Side-chain swaps in a minibinder against a bacterial DUF99 family protein

Target, a DUF99 family protein: MDASSQETFGWSAPIPERRRRGATPELTVGRSSYSHVVGFDDGSFDKYSQRYVPVVGAVFSGLRLEGVLTGRVTADGANATRVLIEMVAGSKFAAQLQLVLLQGIALGGFNVVDLHRLHEALGLPVIVVARRRPRLEKIREALLTRVPGGARKWALIERLGPMERLAGVYVQRLGLSRDEAERVIRQLSVNANIPEPLRTAHLIAGGIATGQSRGRP

Starting binder: HELTPAEAFELMLERLSEAYNAFPKSNTAGRERVILAFARGGEEMARNGPNAGYALLLRFLEEVAR

This is the structural model for those sequences.
């Protein structure tokens, strides 16, 4: 599960990156909704210095769980963006999805997501959600002093600027307005301010990590 | 014929989705119990193979579906 997935994905014509489904801009913007959404989170195992970290995408239609995507990234690696693109574009949900949610800008520790590249490659709006304001100074210090490739990863984060506070969470967004992001986050949040696709992805990722893959010796 | 690991995992995801959606959206505790049942089935699959994992998931989902 690795180089073959990146190679077999060579067909990219089916992704109408500009407009499609969900957003009906030619009709009315005020009625547009993001009903088909995927939320991504990882099942971190940083205490083992593991090479691979599982990633889960929980696919929702409204508040119904429609499916689960699974993948993995290298701990502190540089492949998170590619893995997320492949998980979405290679899924049976690719044609229906309207929005991507991420729990934070990085997976597997410091495997930083290039949010602009993700947005461009998928042709979908993207929202990064955090419960707390990130400590950018500590993140910068860690990346620049302890993480291989950290300068490039910091540049990706710096390009996004500070997170916006809305709907009780902190947000970075591409491809949709502040009002649209606030509305969809509120619509997808049930008990807390965290959207259900992200909460569900978090719980599933934790369950997969506890269940251990068959590859563990 | 026995399930491959991939087939078992797909069936387990289908059962997860079905059980999760059977709870009202307001019942987040019930939905969490479904996901935890999935985790226990995954542990069983890792230890004793795909058929055992799927069977255990089904039993736990019955317990959760009160």
């Amino acid at each position: 599960m690795d180089a073959s997935s990146q190679e077999t994905f060579g067909w990219s014509a089916p992704i109408p990156e500009r407009r499609r489904r969900g957003a009906t801009p030619e009709l009315t913007v005020g009625r547009s909704s993001y009903s088909h959404v995927v939320g991504f989170d990882d099942g971190s195992f940083d205490k083992y210095s593991q090479r691979y970290v599982p990633v889960v995408g929980a696919v929702f239609s409204g508040l119904r769980l429609e499916g689960v995507l699974t993948g993995r990234v290298t701990a502190d690696g540089a492949n998170a963006t590619r893995v997320l693109i492949e998980m979405v574009a290679g899924s049976k949900f690719a044609a229906q999805l309207q929005l991507v949610l991420l729990q934070g800008i990085a997976l597997g520790g410091f495997n930083v997501v290039d949010l602009h590249r993700l947005h461009e490659a998928l042709g979908l709006p993207v929202i990064v959600v955090a419960r707390r304001r990130p400590r950018l100074e500590k993140i910068r210090e860690a990346l620049l002093t302890r993480v291989p490739g950290g300068a490039r990863k910091w540049a990706l984060i710096e390009r996004l600027g500070p997170m916006e506070r809305l709907a009780g969470v902190y947000v970075q967004r591409l491809g949709l307005s502040r009002d649209e992001a606030e509305r969809v986050i509120r619509q997808l949040s049930v008990n807390a301010n965290i959207p259900e696709p992200l909460r569900t992805a978090h719980l599933i990722a934790g369950g997969i990590a506890t269940g251990q893959s068959r590859g563990r010796p | 014929h026995e399930l491959t690991p991939a087939e078992a995992f797909e069936l387990m995801l289908e059962r997860l989705s079905e059980a999760y959606n059977a709870f009202p959206k307001s019942n987040t505790a019930g939905r969490e119990r479904v996901i935890l049942a999935f985790a226990r089935g995954g542990e069983e699959m890792a230890r004793n193979g795909p058929n055992a994992g799927y069977a255990l998931l089904l039993r736990f989902l019955e317990e959760v579906a009160r």

Every structure and every effect on binding described here comes from computation, not from experiment.

1. If you try T28S in the binder's second helix, what do you anticipate for binding? Prediction: essentially no change. Thr28 rests against the target's loop residues Val190 and Asn191 and hydrogen-bonds to the latter, whereas serine only grazes Asn191. These contacts therefore seem to contribute little. The starting binder remains the parent, the best design so far and the basis for the next variant.

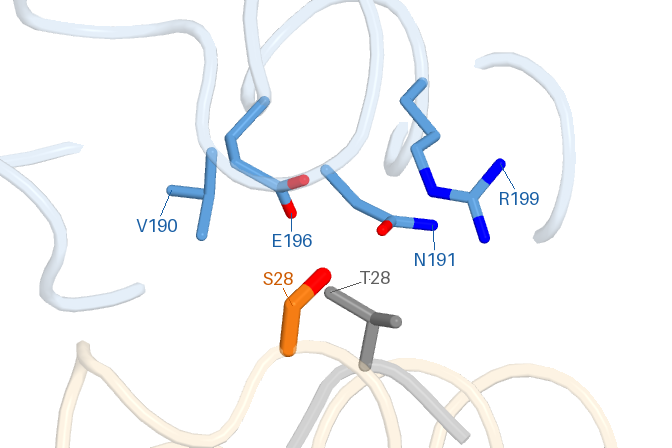
T28S near target Val190 and Asn191, with the old side chain in gray, the new one in orange and target residues in blue. In every panel, a dashed line is a polar contact in that particular model; only those that persist from model to model count as bonds in the text.

2. Should you expect L16F, in the first helix, to leave binding intact or change it? Prediction: change it, for the worse. Leu16 lies against target Ile204. The variant cannot be placed on the target reliably, so its contacts are unknown, though a rigid ring may be too bulky here. Leu16 stays.

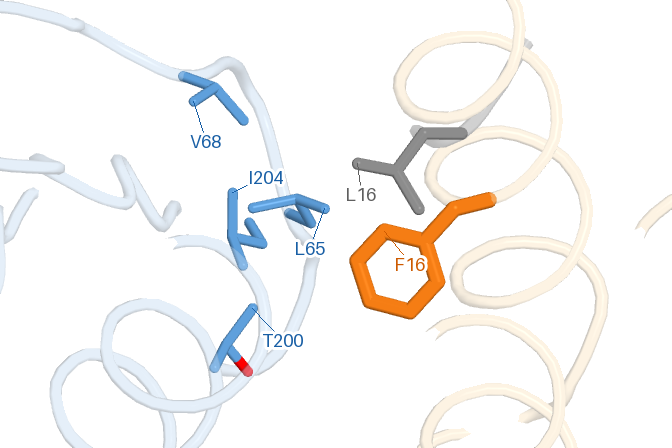
L16F with target Leu65, Val68, Thr200 and Ile204.

3. Is E43R, in the second helix, expected to increase affinity? Prediction: yes, an increase is expected. Glu43 touches target Thr210 and Gly211, while arginine touches Thr210. The swap reverses the charge, but no salt bridge appears, and the contacts do not explain the gain. This variant becomes the parent.

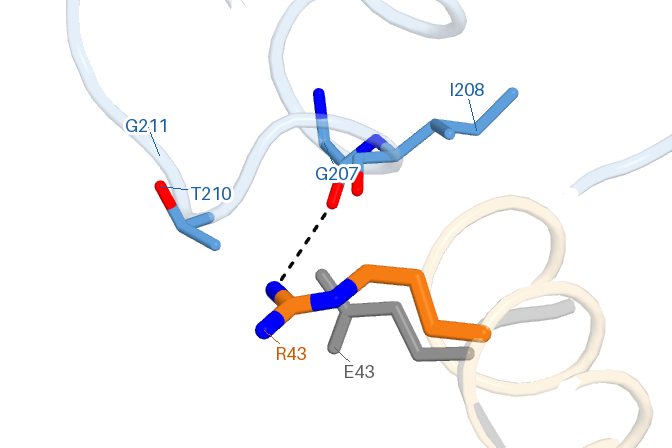
E43R near target Thr210 and Gly211, with the old binder laid onto the new pose.

4. What would you anticipate from N21F in the first helix? Prediction: a large decline in binding. Asn21 sits against target Arg64 and hydrogen-bonds to the backbone of target Leu65. A phenylalanine side chain cannot make that bond, which may account for the loss, although the variant gives no dependable pose to inspect. The parent keeps Asn21.

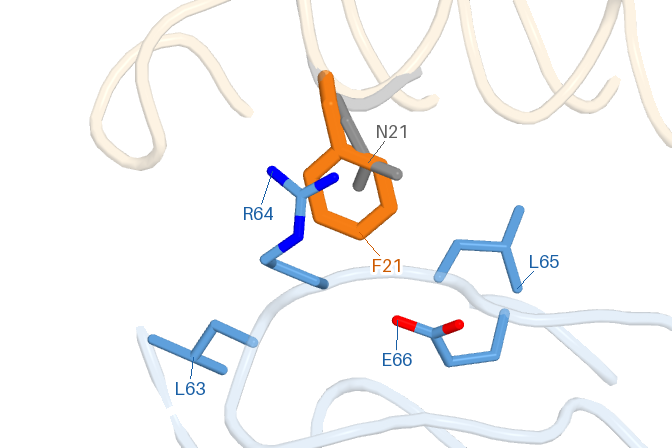
N21F near target Arg64 and Leu65, with the variant laid onto the parent's pose.

5. Does F9I, in the first helix, preserve binding or alter it? Prediction: binding weakens. In the parent, Phe9 only brushes target Thr70. Isoleucine instead meets target Ile208 and Gln212 as the binder shifts position, so the new contacts may come at the price of a poorer overall fit. The swap is dropped.

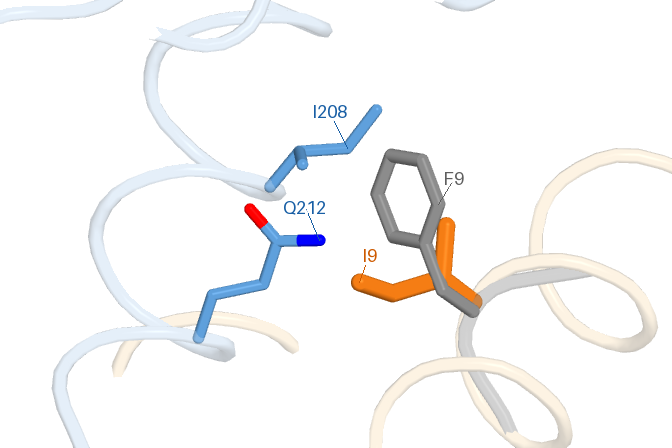
F9I with target Ile208 and Gln212, the old binder laid onto the new pose.

6. Should F38L, in the second helix, raise affinity? Prediction: no, a decrease is expected. Both side chains contact target Ile204, and in the variant the binder's Phe9 also reaches target Ile208. The larger ring may fill this hydrophobic space more fully than leucine does. Phe38 is retained.

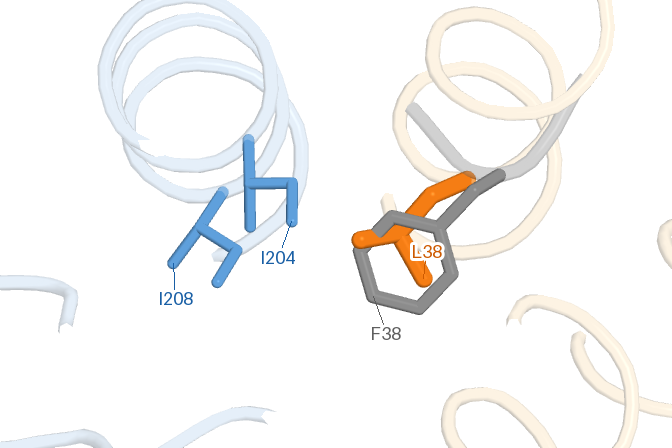
F38L with target Ile204 and Ile208, the old binder laid onto the new pose.

7. If you try A6W, early in the first helix, what happens to binding? Prediction: a decline. Neither alanine nor the much larger tryptophan makes lasting contact with the target, so the interface offers no clear reason. Ala6 stays.

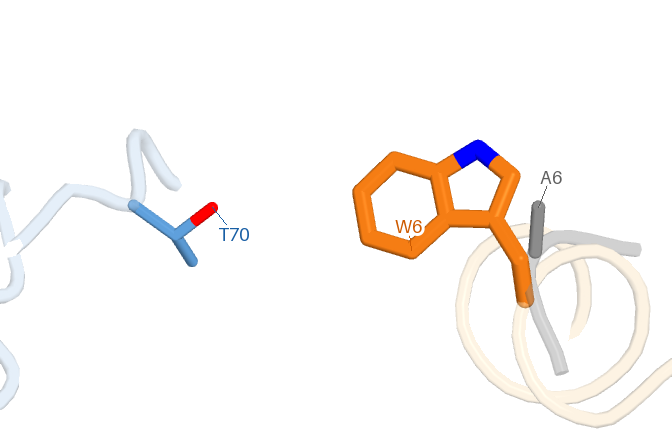
A6W with target Thr70, the old binder laid onto the new pose.

8. Would you expect E32D, in the second helix, to leave binding as it is? Prediction: no, it changes for the better. Like glutamate, aspartate forms a salt bridge with target Arg199 and rests against target Leu203. Elsewhere, binder Tyr20 loses its hydrogen bond to target Glu196. The shorter acid may hold the same charge pair while giving up less flexibility. Asp32 joins Arg43 in the new parent.

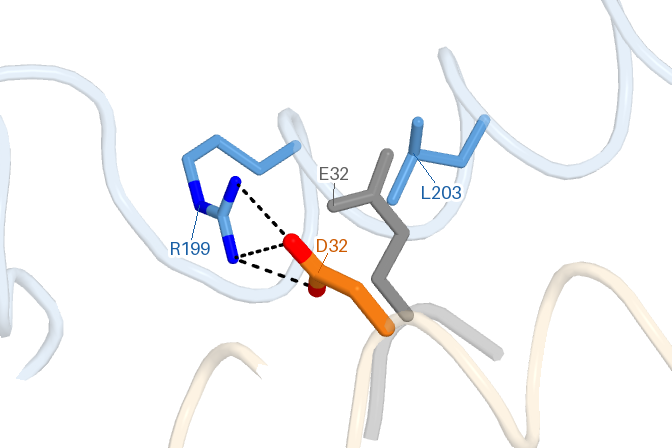
E32D with target Arg199 and Leu203.

9. Is E44G, in the second helix, expected to increase affinity? Prediction: no, a large decrease is expected. Neither residue steadily touches the target, so the cause may lie within the binder. Glycine allows the backbone much more freedom and could destabilize a helix that carries much of the interface. The parent keeps Glu44.

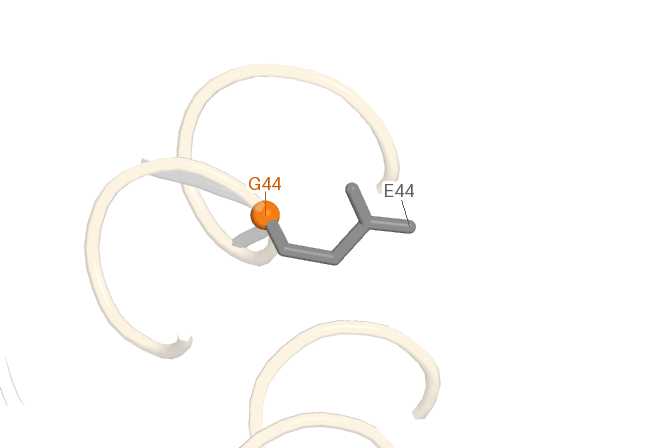
E44G, with the old binder laid onto the new pose and no target residue close enough to draw.

10. What outcome would you anticipate for Y20V in the first helix? Prediction: a steep decline in binding. Tyr20 lies against target Phe60 and Leu65, while valine reaches only Leu65. Binder Phe9 gains contact with target Thr70, but that apparently cannot make up for losing the ring beside Phe60. Valine's lower preference for helices may add to the cost. Tyr20 stays.

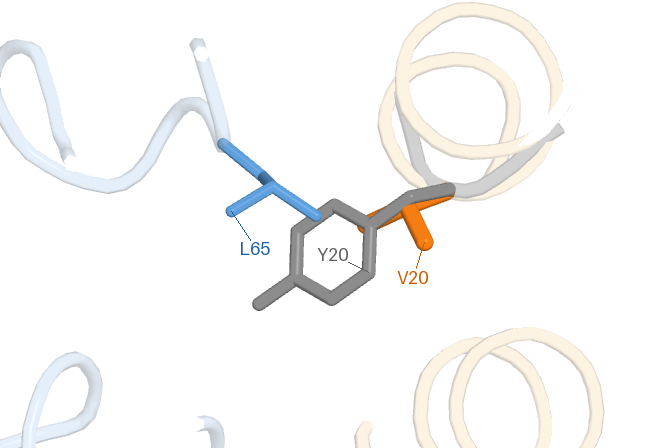
Y20V with target Leu65, the old binder laid onto the new pose.

11. Should G42L, in the second helix, leave binding intact or change it? Prediction: change it, greatly for the better. Gly42 has no stable target contact, whereas leucine settles against target Ile208. Binder Phe9 also gains contact with target Thr70. Leucine plausibly both covers hydrophobic surface and steadies the helix. The parent now carries Asp32, Leu42 and Arg43.

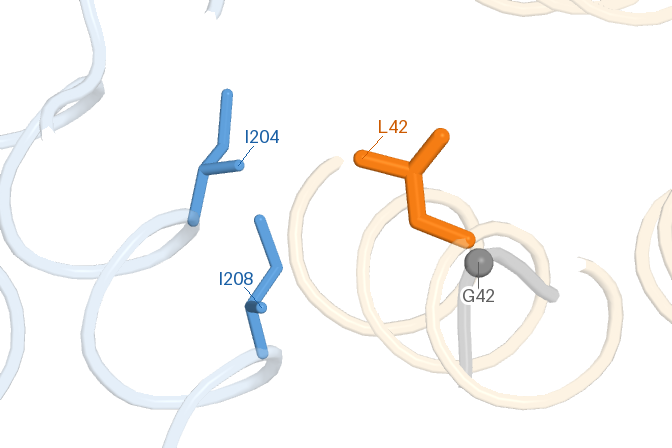
G42L with target Ile204 and Ile208.

12. Is R47L, in the second helix, likely to strengthen binding? Prediction: no, it stays about the same. Neither side chain consistently reaches the target, which may be why exchanging a charge for a hydrophobic group matters so little. The swap is not carried forward.

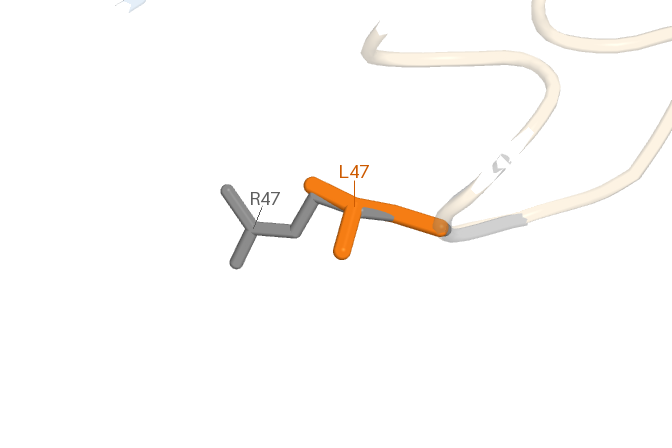
R47L, with the old binder laid onto the new pose and no target residue near enough to show.

13. If you try L42T in the second helix, how does binding fare? Prediction: it declines sharply. Threonine still touches target Ile208, as leucine does, so contact alone seems insufficient. Threonine and glycine both offer less hydrophobic surface than leucine and suit a helix less well, and either property could explain their showing here. Leu42 is kept.

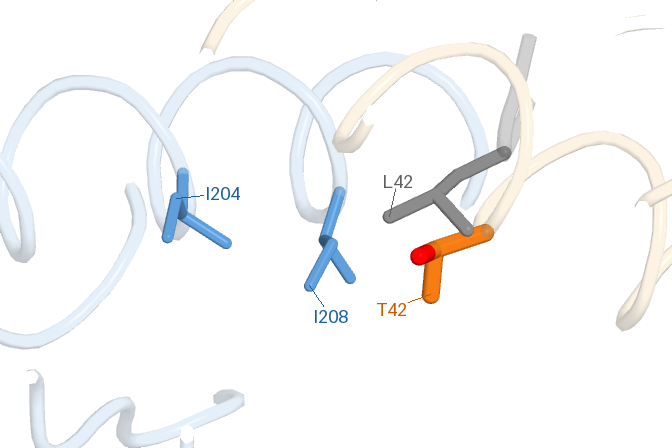
L42T with target Ile204 and Ile208.

14. Does P5D, near the start of the first helix, leave binding intact? Prediction: no, it changes for the worse. Neither proline nor aspartate has a persistent partner on the target, so the contacts leave this result unexplained. Pro5 stays.

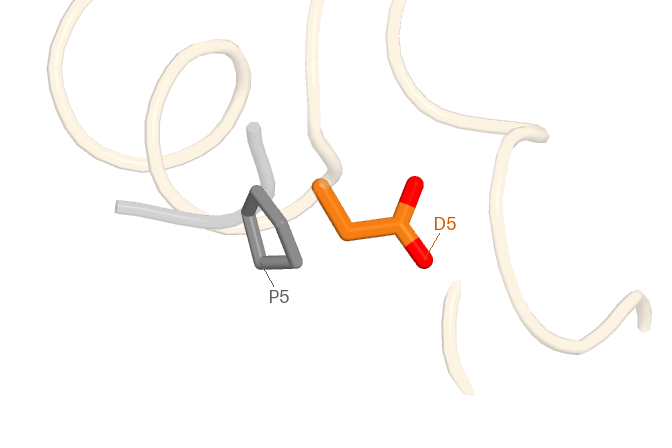
P5D, with no target residue close enough to draw.

15. Is Y20F, in the first helix, expected to increase affinity? Prediction: no, essentially no change is expected. Phenylalanine keeps tyrosine's contacts with target Phe60 and Leu65. Taken with the valine variant, this suggests that the ring matters and the hydroxyl is dispensable. The parent retains Tyr20.

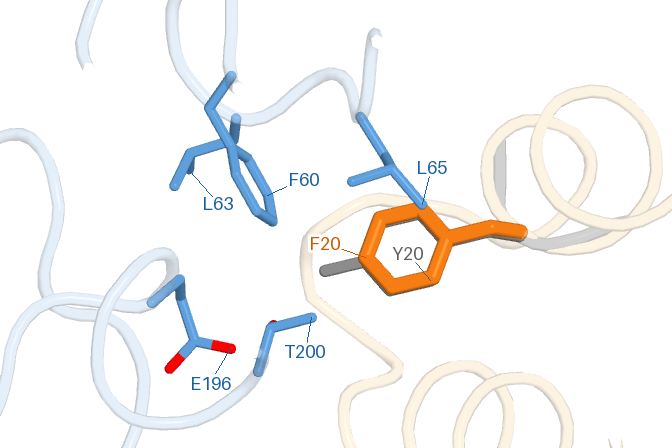
Y20F with target Phe60, Leu63, Leu65, Glu196 and Thr200.

16. What do you anticipate from D32Q in the second helix? Prediction: a decline in binding. Glutamine preserves the contact with target Leu203, but the salt bridge to target Arg199 gives way to a hydrogen bond. Binder Thr28 picks up packing against target Asn191, apparently without compensating. Since aspartate also outperforms glutamate, both the lost charge and the added length may count. Asp32 stays.

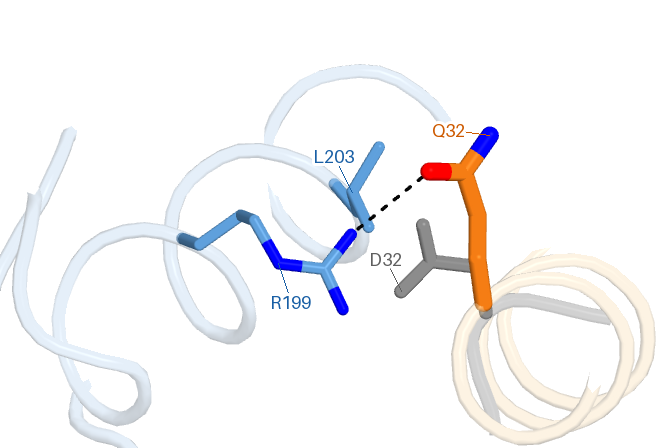
D32Q with target Arg199 and Leu203.

The best design of the series combines E32D, G42L and E43R. It is predicted to bind far better than the starting binder, and its interface is modelled with confidence.

Final binder: HELTPAEAFELMLERLSEAYNAFPKSNTAGRDRVILAFARGLREMARNGPNAGYALLLRFLEEVAR

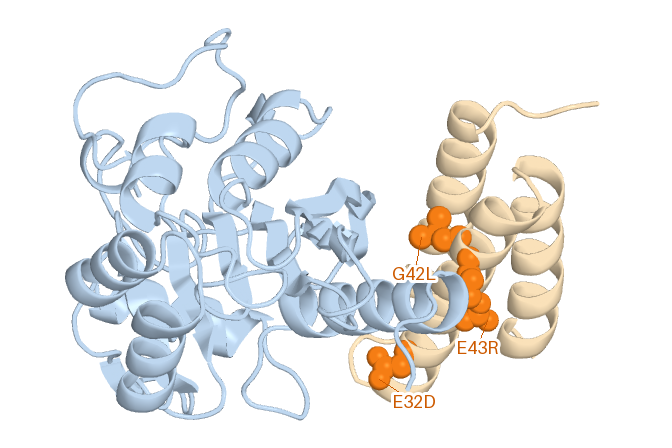
The final complex, with the target in pale blue, the binder in pale orange and the side chains that differ from the start as orange spheres.

Along the target helix that bears Arg199, Ile204 and Ile208, the predictions favor a short acid at binder position 32, phenylalanine over leucine at 38, a sizeable, helix-friendly hydrophobic residue such as leucine at 42, and arginine over glutamate at 43. Binder Ile35 and Ala39 also line this helix, though no variant tests them.

Against the target's strands, the predictions favor an aromatic ring at binder position 20, either tyrosine or phenylalanine, to meet target Phe60 and Leu65. They also favor keeping binder Asn21, which hydrogen-bonds to the target backbone, along with Phe9 and Leu16. Serine at binder position 28 and leucine at 47 are tolerated.

The swaps most worth avoiding, by predicted cost, are valine at 20, phenylalanine at 21, threonine or glycine at 42, and glycine at 44. Binder positions 5, 6 and 44 have no steady target contact, yet the swap tried at each weakens predicted binding, so residues outside the interface also call for care.